# Editing a minibinder against a Chthoniobacter response regulator receiver protein

The starting design is a 90-residue minibinder that lays its fifth helix against a helix and neighbouring loops of a Chthoniobacter response regulator receiver protein. Every structure and binding effect described here is computed, not measured.

Target: MPTTILSPRASTAARTFRILAVDDDPNSTLLTKIALERTGRFAVCEVNDPHAAAAAARLFGPDLVVMDVDMPRLDGRAAALLIQSIAGLEEVPVLFVTSLIPEGTAASRNAFGWHGPLEKPVSPKRLARAIDHILQHGVLDS

Starting design: MDEFEEFLLIRTKESPEDLVFQKNPKLFKKIYRKLKKEGKLGDRKVSKRAFIKEMKKYTNYSDEELEEALKAFRRMLPAFEAYKILKKQQ

Co-folded model of the target and the binder:
Amino acid sequence: MPTTILSPRASTAARTFRILAVDDDPNSTLLTKIALERTGRFAVCEVNDPHAAAAAARLFGPDLVVMDVDMPRLDGRAAALLIQSIAGLEEVPVLFVTSLIPEGTAASRNAFGWHGPLEKPVSPKRLARAIDHILQHGVLDS
Amino acid sequence: MDEFEEFLLIRTKESPEDLVFQKNPKLFKKIYRKLKKEGKLGDRKVSKRAFIKEMKKYTNYSDEELEEALKAFRRMLPAFEAYKILKKQQ
């Protein structure tokens, strides 16, 4: 008896969330992938060329983007805006990470579905908790 | 050519599904400026009612075409902000 046709998606409420990790440092995206995939709840696509981030997002269909702010070849805010301009990704949340001291007067970040920044290195536990919090509040299935 | 018109030209090449830009780029510039001046554009948001009202003044679009135009206009807003950021960094 195949159970696939009888499997409502209620139990897949803990489905694997698709995370796009954009950082020009491949060690950073690899660490993020390892940390998140070990939880069993995330699938991570790494992007190390920030100019490829929007194209990768279109193909991958992320539920959340982890974005390095401090990429010298492309401003992470511009990359996030380009991703959010893609049909179907208009509401995708973006969690920023940075090697710099967090900005002290960052206002209205959540107005764009923008979160953070978190200071690198972000512990695996802190990263997963931040993503879970954002997905709980940023997922609008209704 | 001003900055917004240059942006719209690039946008239509990169997002062919946004056909509304191909047909009436100067109209969208006019609507963008009017809605921004009237406070009907929030941070990457636009009032659906206000947008549809302005579009109907200048087009005979069907309701379906108006809805697609609204979606394309909403997606354009963050794209234009990204364009401006990238332009300043050159």

Binder P78, E81, A82, I85 and L86 cover a patch formed by target L74, D75, A78, L81, L82 and S85. Binder R75 forms a salt bridge with target E90, while binder R11, R44 and Q89 hydrogen-bond to target S85, Q84 and D75, respectively.

1. What happens with E3I and P78A, given that E3 has no lasting target contact and P78 rests on target L81 and S85? Result: Predicted binding is improved, and this design becomes the current lead. Alanine keeps both contacts and adds target Q84. Binder R74 gains a salt bridge to target E91, though some contacts elsewhere disappear. Removing proline may regularize the helix, but neither edit is tested alone.

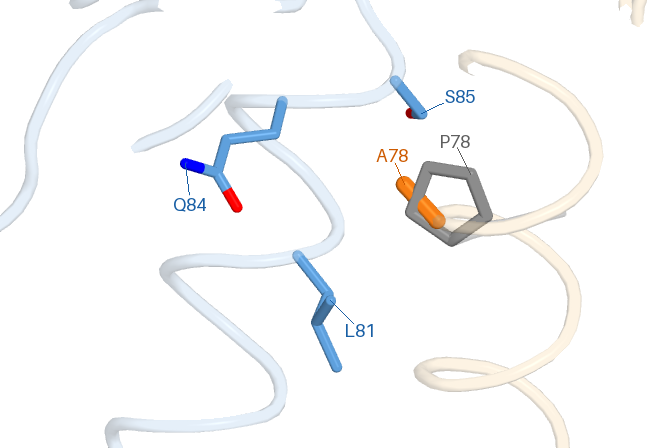
P78A beside target L81, Q84 and S85, with the old side chain gray, the new one orange and target residues blue. Only one of the repeated predictions is pictured each time, with dashes for its possible hydrogen bonds; only those that persist from model to model count as bonds in the text.

2. Binder K71 grazes target E90. What does K71E do? Result: The design ranks far lower, despite new contacts from binder R44. The glutamate lies near target E90, so repulsion between negative charges is the likely cause.

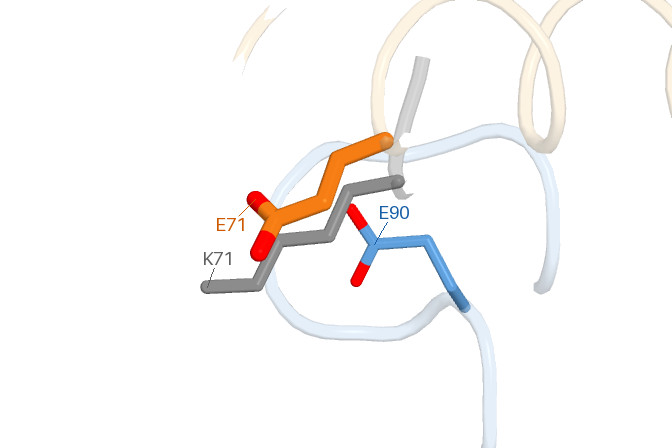
K71E beside target E90.

3. Binder R75 lies across target S85, I86 and A87 and pairs with E90. How does R75Y fare? Result: Predicted binding is greatly reduced, and no reliable pose emerges. Tyrosine cannot supply the salt bridge, which probably anchors this part of the helix.

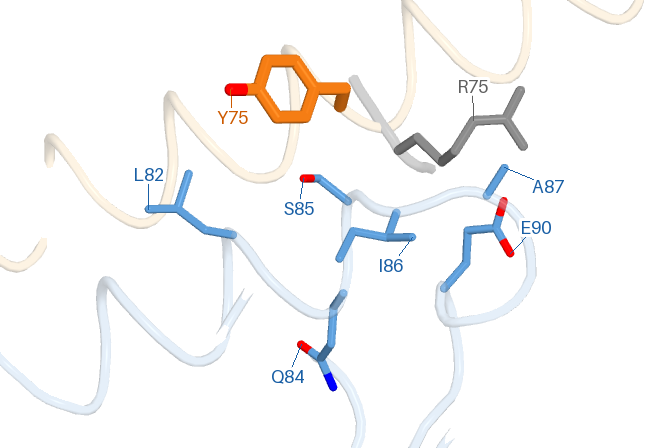
R75Y with target S85, I86, A87 and E90.

4. What follows from R11E, where the first helix just brushes target S85? Result: The edit is expected to reduce affinity. Glutamate finds no lasting partner. Its charge may be unwelcome near this acidic site, though the contacts do not establish that.

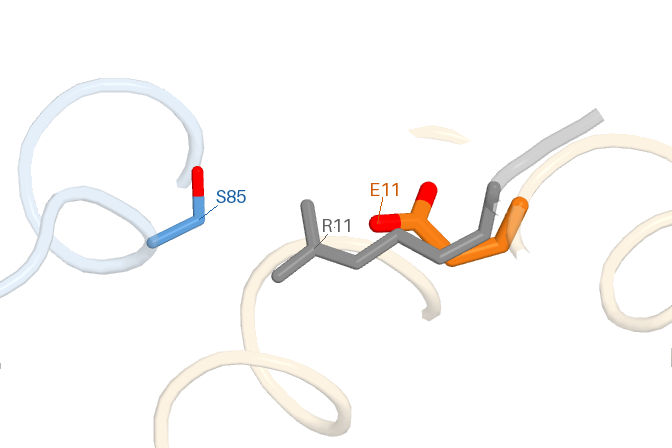
R11E near target S85.

5. Binder E81 meets target L81 and F112, and binder L86 meets target A78. What do E81V and L86D do? Result: The modelled interface deteriorates. Valine retains only target L81, aspartate meets target L74, and the binder shifts, losing its salt bridge to target E91. A shortened side chain and a charge beside leucine may both contribute.

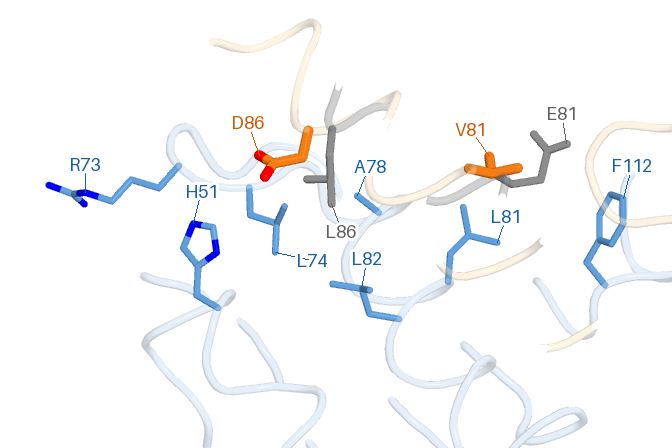
L86D and E81V with target L74, A78, L81 and F112.

6. How do K71R and A82F fare, where K71 skims target E90 and A82 nestles against target L81 and L82? Result: This design is far inferior by the score, and its placement is uncertain. Phenylalanine probably overfills alanine's space, although K71R may share responsibility.

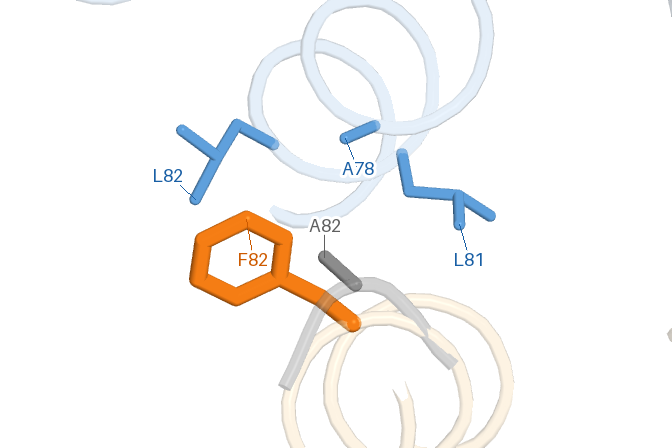
A82F with target A78, L81 and L82.

7. Binder E81 contacts target L81 and F112, while binder I85 contacts target D75, R77 and A78. What comes of E81D with I85V? Result: Predicted binding is sharply reduced. Aspartate keeps only target L81 and valine only target A78, suggesting that the shorter side chains lack reach. A new salt bridge from binder E17 to target R58 does not compensate.

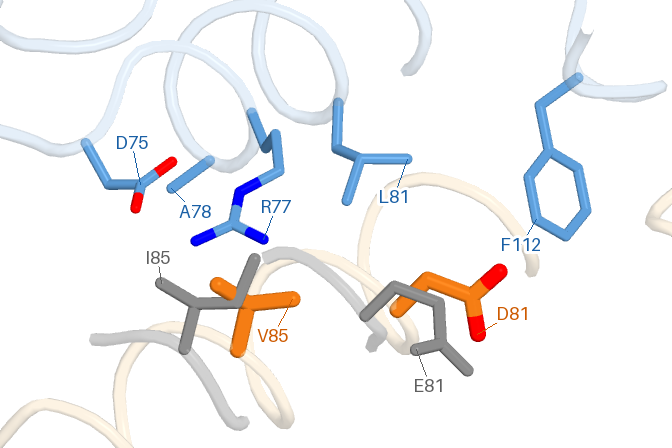
I85V and E81D with target D75, R77, A78, L81 and F112.

8. What about D43V, at a loop residue grazing target A111, together with R75Y, at the partner of target E90? Result: The design ranks much lower and has no dependable pose. R75Y alone behaves similarly, so the effect of D43V cannot be read.

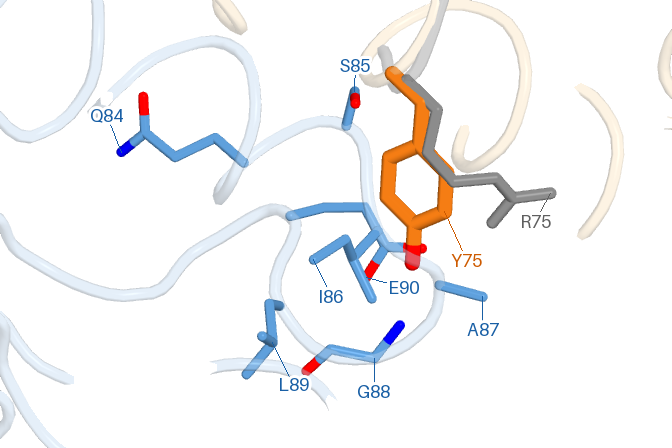
R75Y overlaid on the earlier design's pose, near target S85, A87 and E90.

9. Binder R11 lightly touches target S85, and binder A82 sits against target L81 and L82. What do R11M and A82V bring? Result: A large reduction in affinity is expected, with the binding position unresolved. Branched valine may crowd the leucines and suits helices less than alanine, but its effect is not isolated.

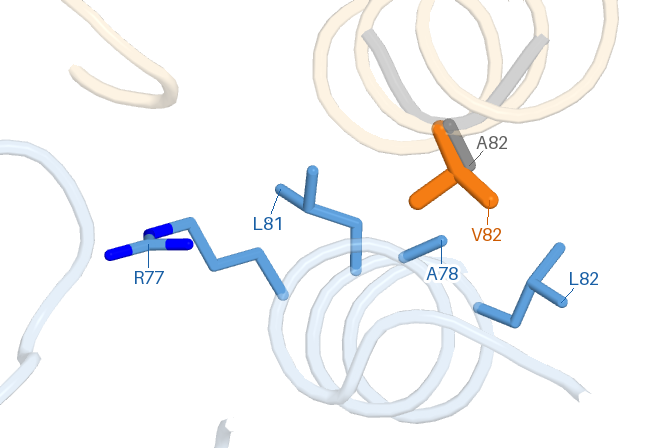
A82V overlaid on the earlier design's pose, near target L81 and L82.

10. How do R11Y and P16K fare, when R11 only brushes target S85 and loop residue P16 has no regular target partner? Result: The design ranks higher, and both edits carry forward in the current lead. Neither new residue holds a target contact, so the contacts leave the gain unexplained.

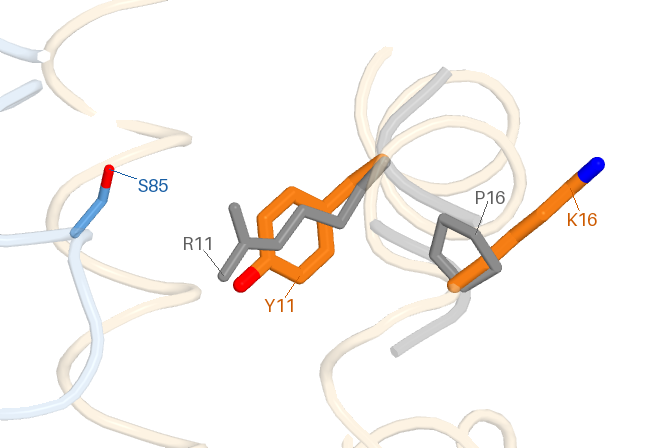
R11Y and P16K with target S85.

11. Binder K71 now rests against target E90, the salt-bridge partner of binder R75. What follows K71H with R75V? Result: Predicted binding is strongly reduced, and the binder cannot be placed reliably. Removing positive charge around target E90 is a plausible cause.

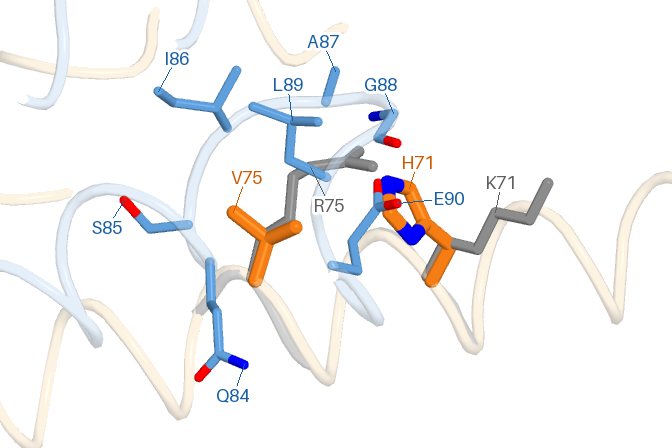
R75V and K71H overlaid on the earlier design's pose, near target S85, A87 and E90.

12. Binder V46, in the fourth helix, makes no persistent target contact. What does V46I do? Result: The modelled interface improves, making this design the current lead. Isoleucine also stays off the target, but binder R44 gains a hydrogen bond to target N110, backbone to backbone. The larger side chain may help position that stretch of the binder.

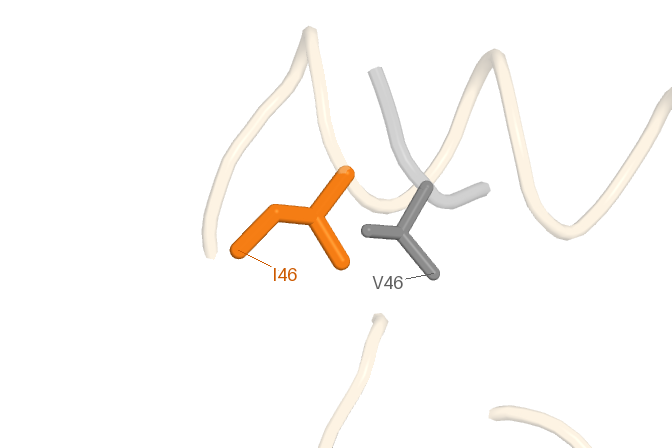
V46I, with no target residue close enough to draw.

13. What happens when R75Y, at the arginine paired with target E90, accompanies A79F, at an alanine skimming target S85? Result: The design ranks far below the current lead and lacks a convincing pose. Losing arginine could suffice, leaving phenylalanine's role unknown.

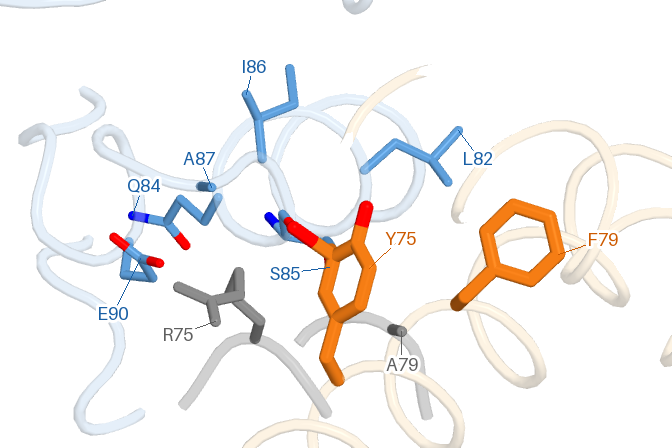
R75Y and A79F with target S85, I86, A87 and E90.

14. Binder A82 faces target L81 and L82, and binder I85 covers target D75, R77 and A78. How do A82L and I85Q fare? Result: They are expected to reduce affinity greatly, and no clear pose is found. Leucine may crowd a tight spot, while polar glutamine may pack less well than isoleucine.

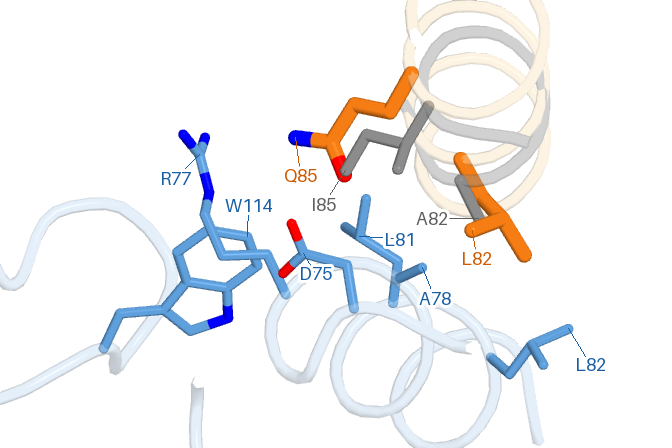
A82L and I85Q with target D75, R77, A78, L81 and L82.

15. What do R75K and A78F do, where R75 pairs with target E90 and binder A78 meets target L81, Q84 and S85? Result: The design is much inferior by the score, with no trustworthy placement. Lysine preserves charge but not arginine's reach, and phenylalanine may wedge the helices apart. Either could be responsible.

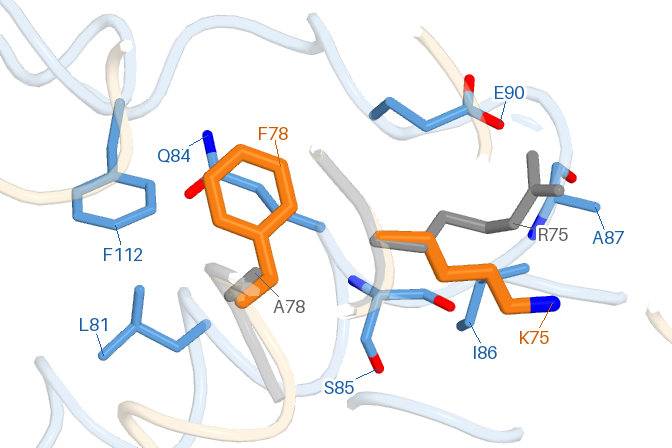
A78F and R75K overlaid on the earlier design's pose, near target L81, Q84, S85 and E90.

16. Binder R74 pairs with target E91, and binder I85 lies on target D75, R77 and A78. What follows R74E with I85Y? Result: Predicted binding is heavily reduced, and the arrangement becomes uncertain. Charge reversal probably repels target E91, and tyrosine may be too bulky.

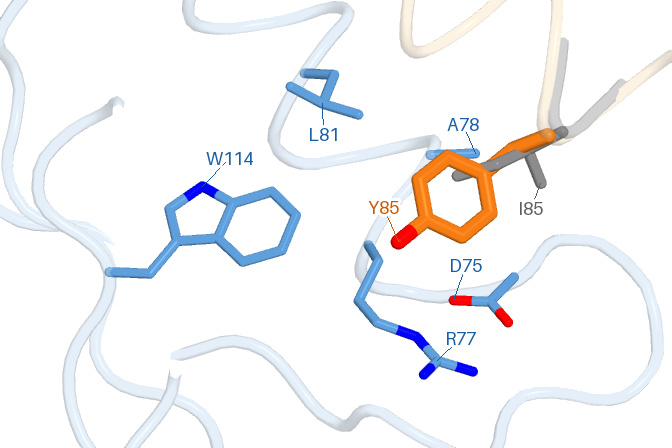
I85Y with target D75, R77 and A78.

17. How do L41F and A78G fare, when loop residue L41 grazes target A111 and binder A78 contacts target L81, Q84 and S85? Result: This pair ranks far lower, without a settled pose. Glycine removes a packing methyl group and may loosen the helix, though L41F could also matter.

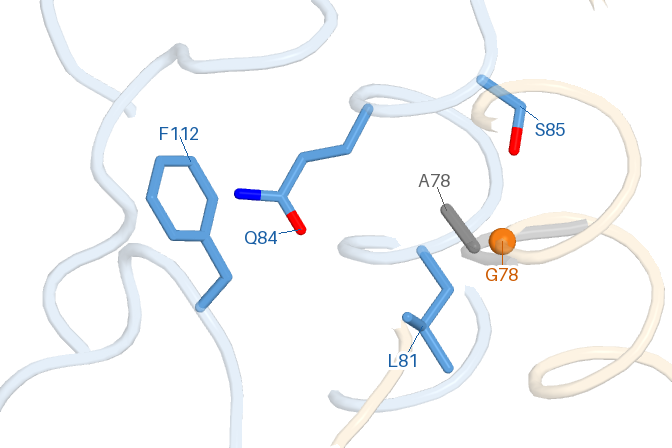
A78G with target L81, Q84, S85 and F112.

18. Binder E81 leans on target L81 and F112, and binder A82 on target L81 and L82. What comes of E81R with A82M? Result: The modelled interface deteriorates severely, leaving no reliable contacts to inspect. Methionine may be too large, but the charge reversal cannot be separated from it.

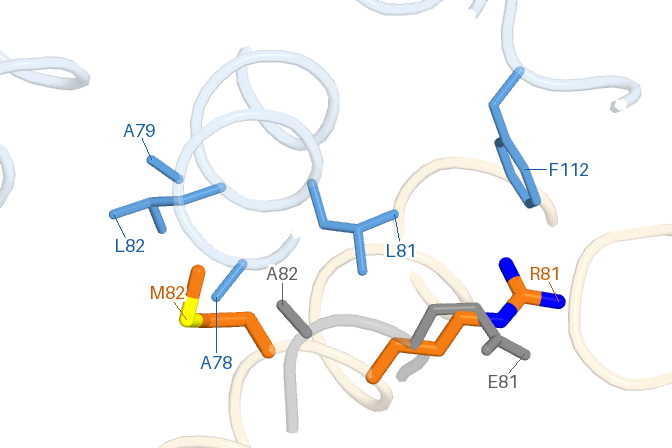
A82M and E81R with target L81, L82 and F112.

19. What about R75Y with L86E, where R75 bridges to target E90 and L86 touches target A78? Result: Affinity is expected to be much reduced, and the pose is undetermined. Losing the salt bridge may explain this, perhaps compounded by placing a charge against a nonpolar residue.

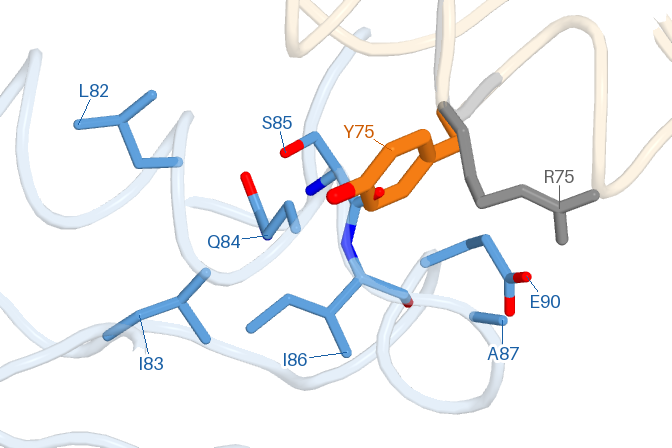
R75Y overlaid on the earlier design's pose, near target S85, A87 and E90.

The best overall is design 12, carrying E3I, R11Y, P16K, V46I and P78A. It ranks far higher than the start, and its interface is predicted with confidence.

Final design: MDIFEEFLLIYTKESKEDLVFQKNPKLFKKIYRKLKKEGKLGDRKISKRAFIKEMKKYTNYSDEELEEALKAFRRMLAAFEAYKILKKQQ

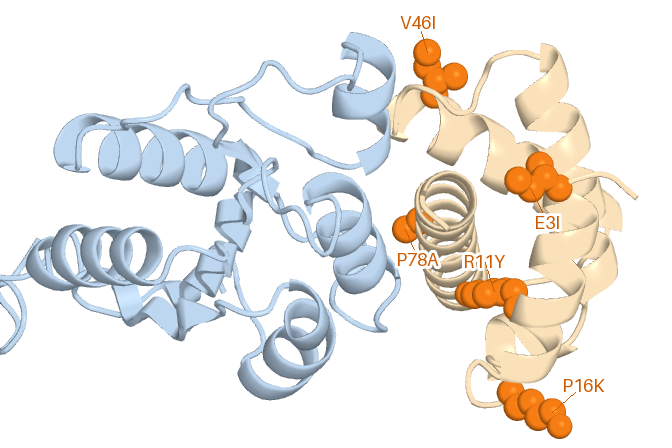
The final complex, with the target pale blue, the binder pale orange and side chains that differ from the start as orange spheres.

The predictions favor a binder helix that presents positive K71, R74 and R75 to target E90 and E91. Single edits support this at binder positions 71 and 75, where glutamate and tyrosine, respectively, are very costly.

Against target L81, L82, Q84 and S85, they favor small, helix-friendly alanines at binder positions 78 and 82. Nearby, binder E81 has the length to reach target F112, nonpolar binder I85 and L86 cover target A78, and binder Q89 hydrogen-bonds to target D75. A second patch joins the backbones of binder G42 and R44 to target A111 and N110, apparently helped by binder I46.

For predicted affinity, the binder changes to avoid are loss of positive charge facing the acidic loop, bulk at 78 or 82, glycine at 78, shorter side chains at 81 and 85, and acids at 86. Apart from the first, these cautions rest entirely on paired edits and are correspondingly less certain.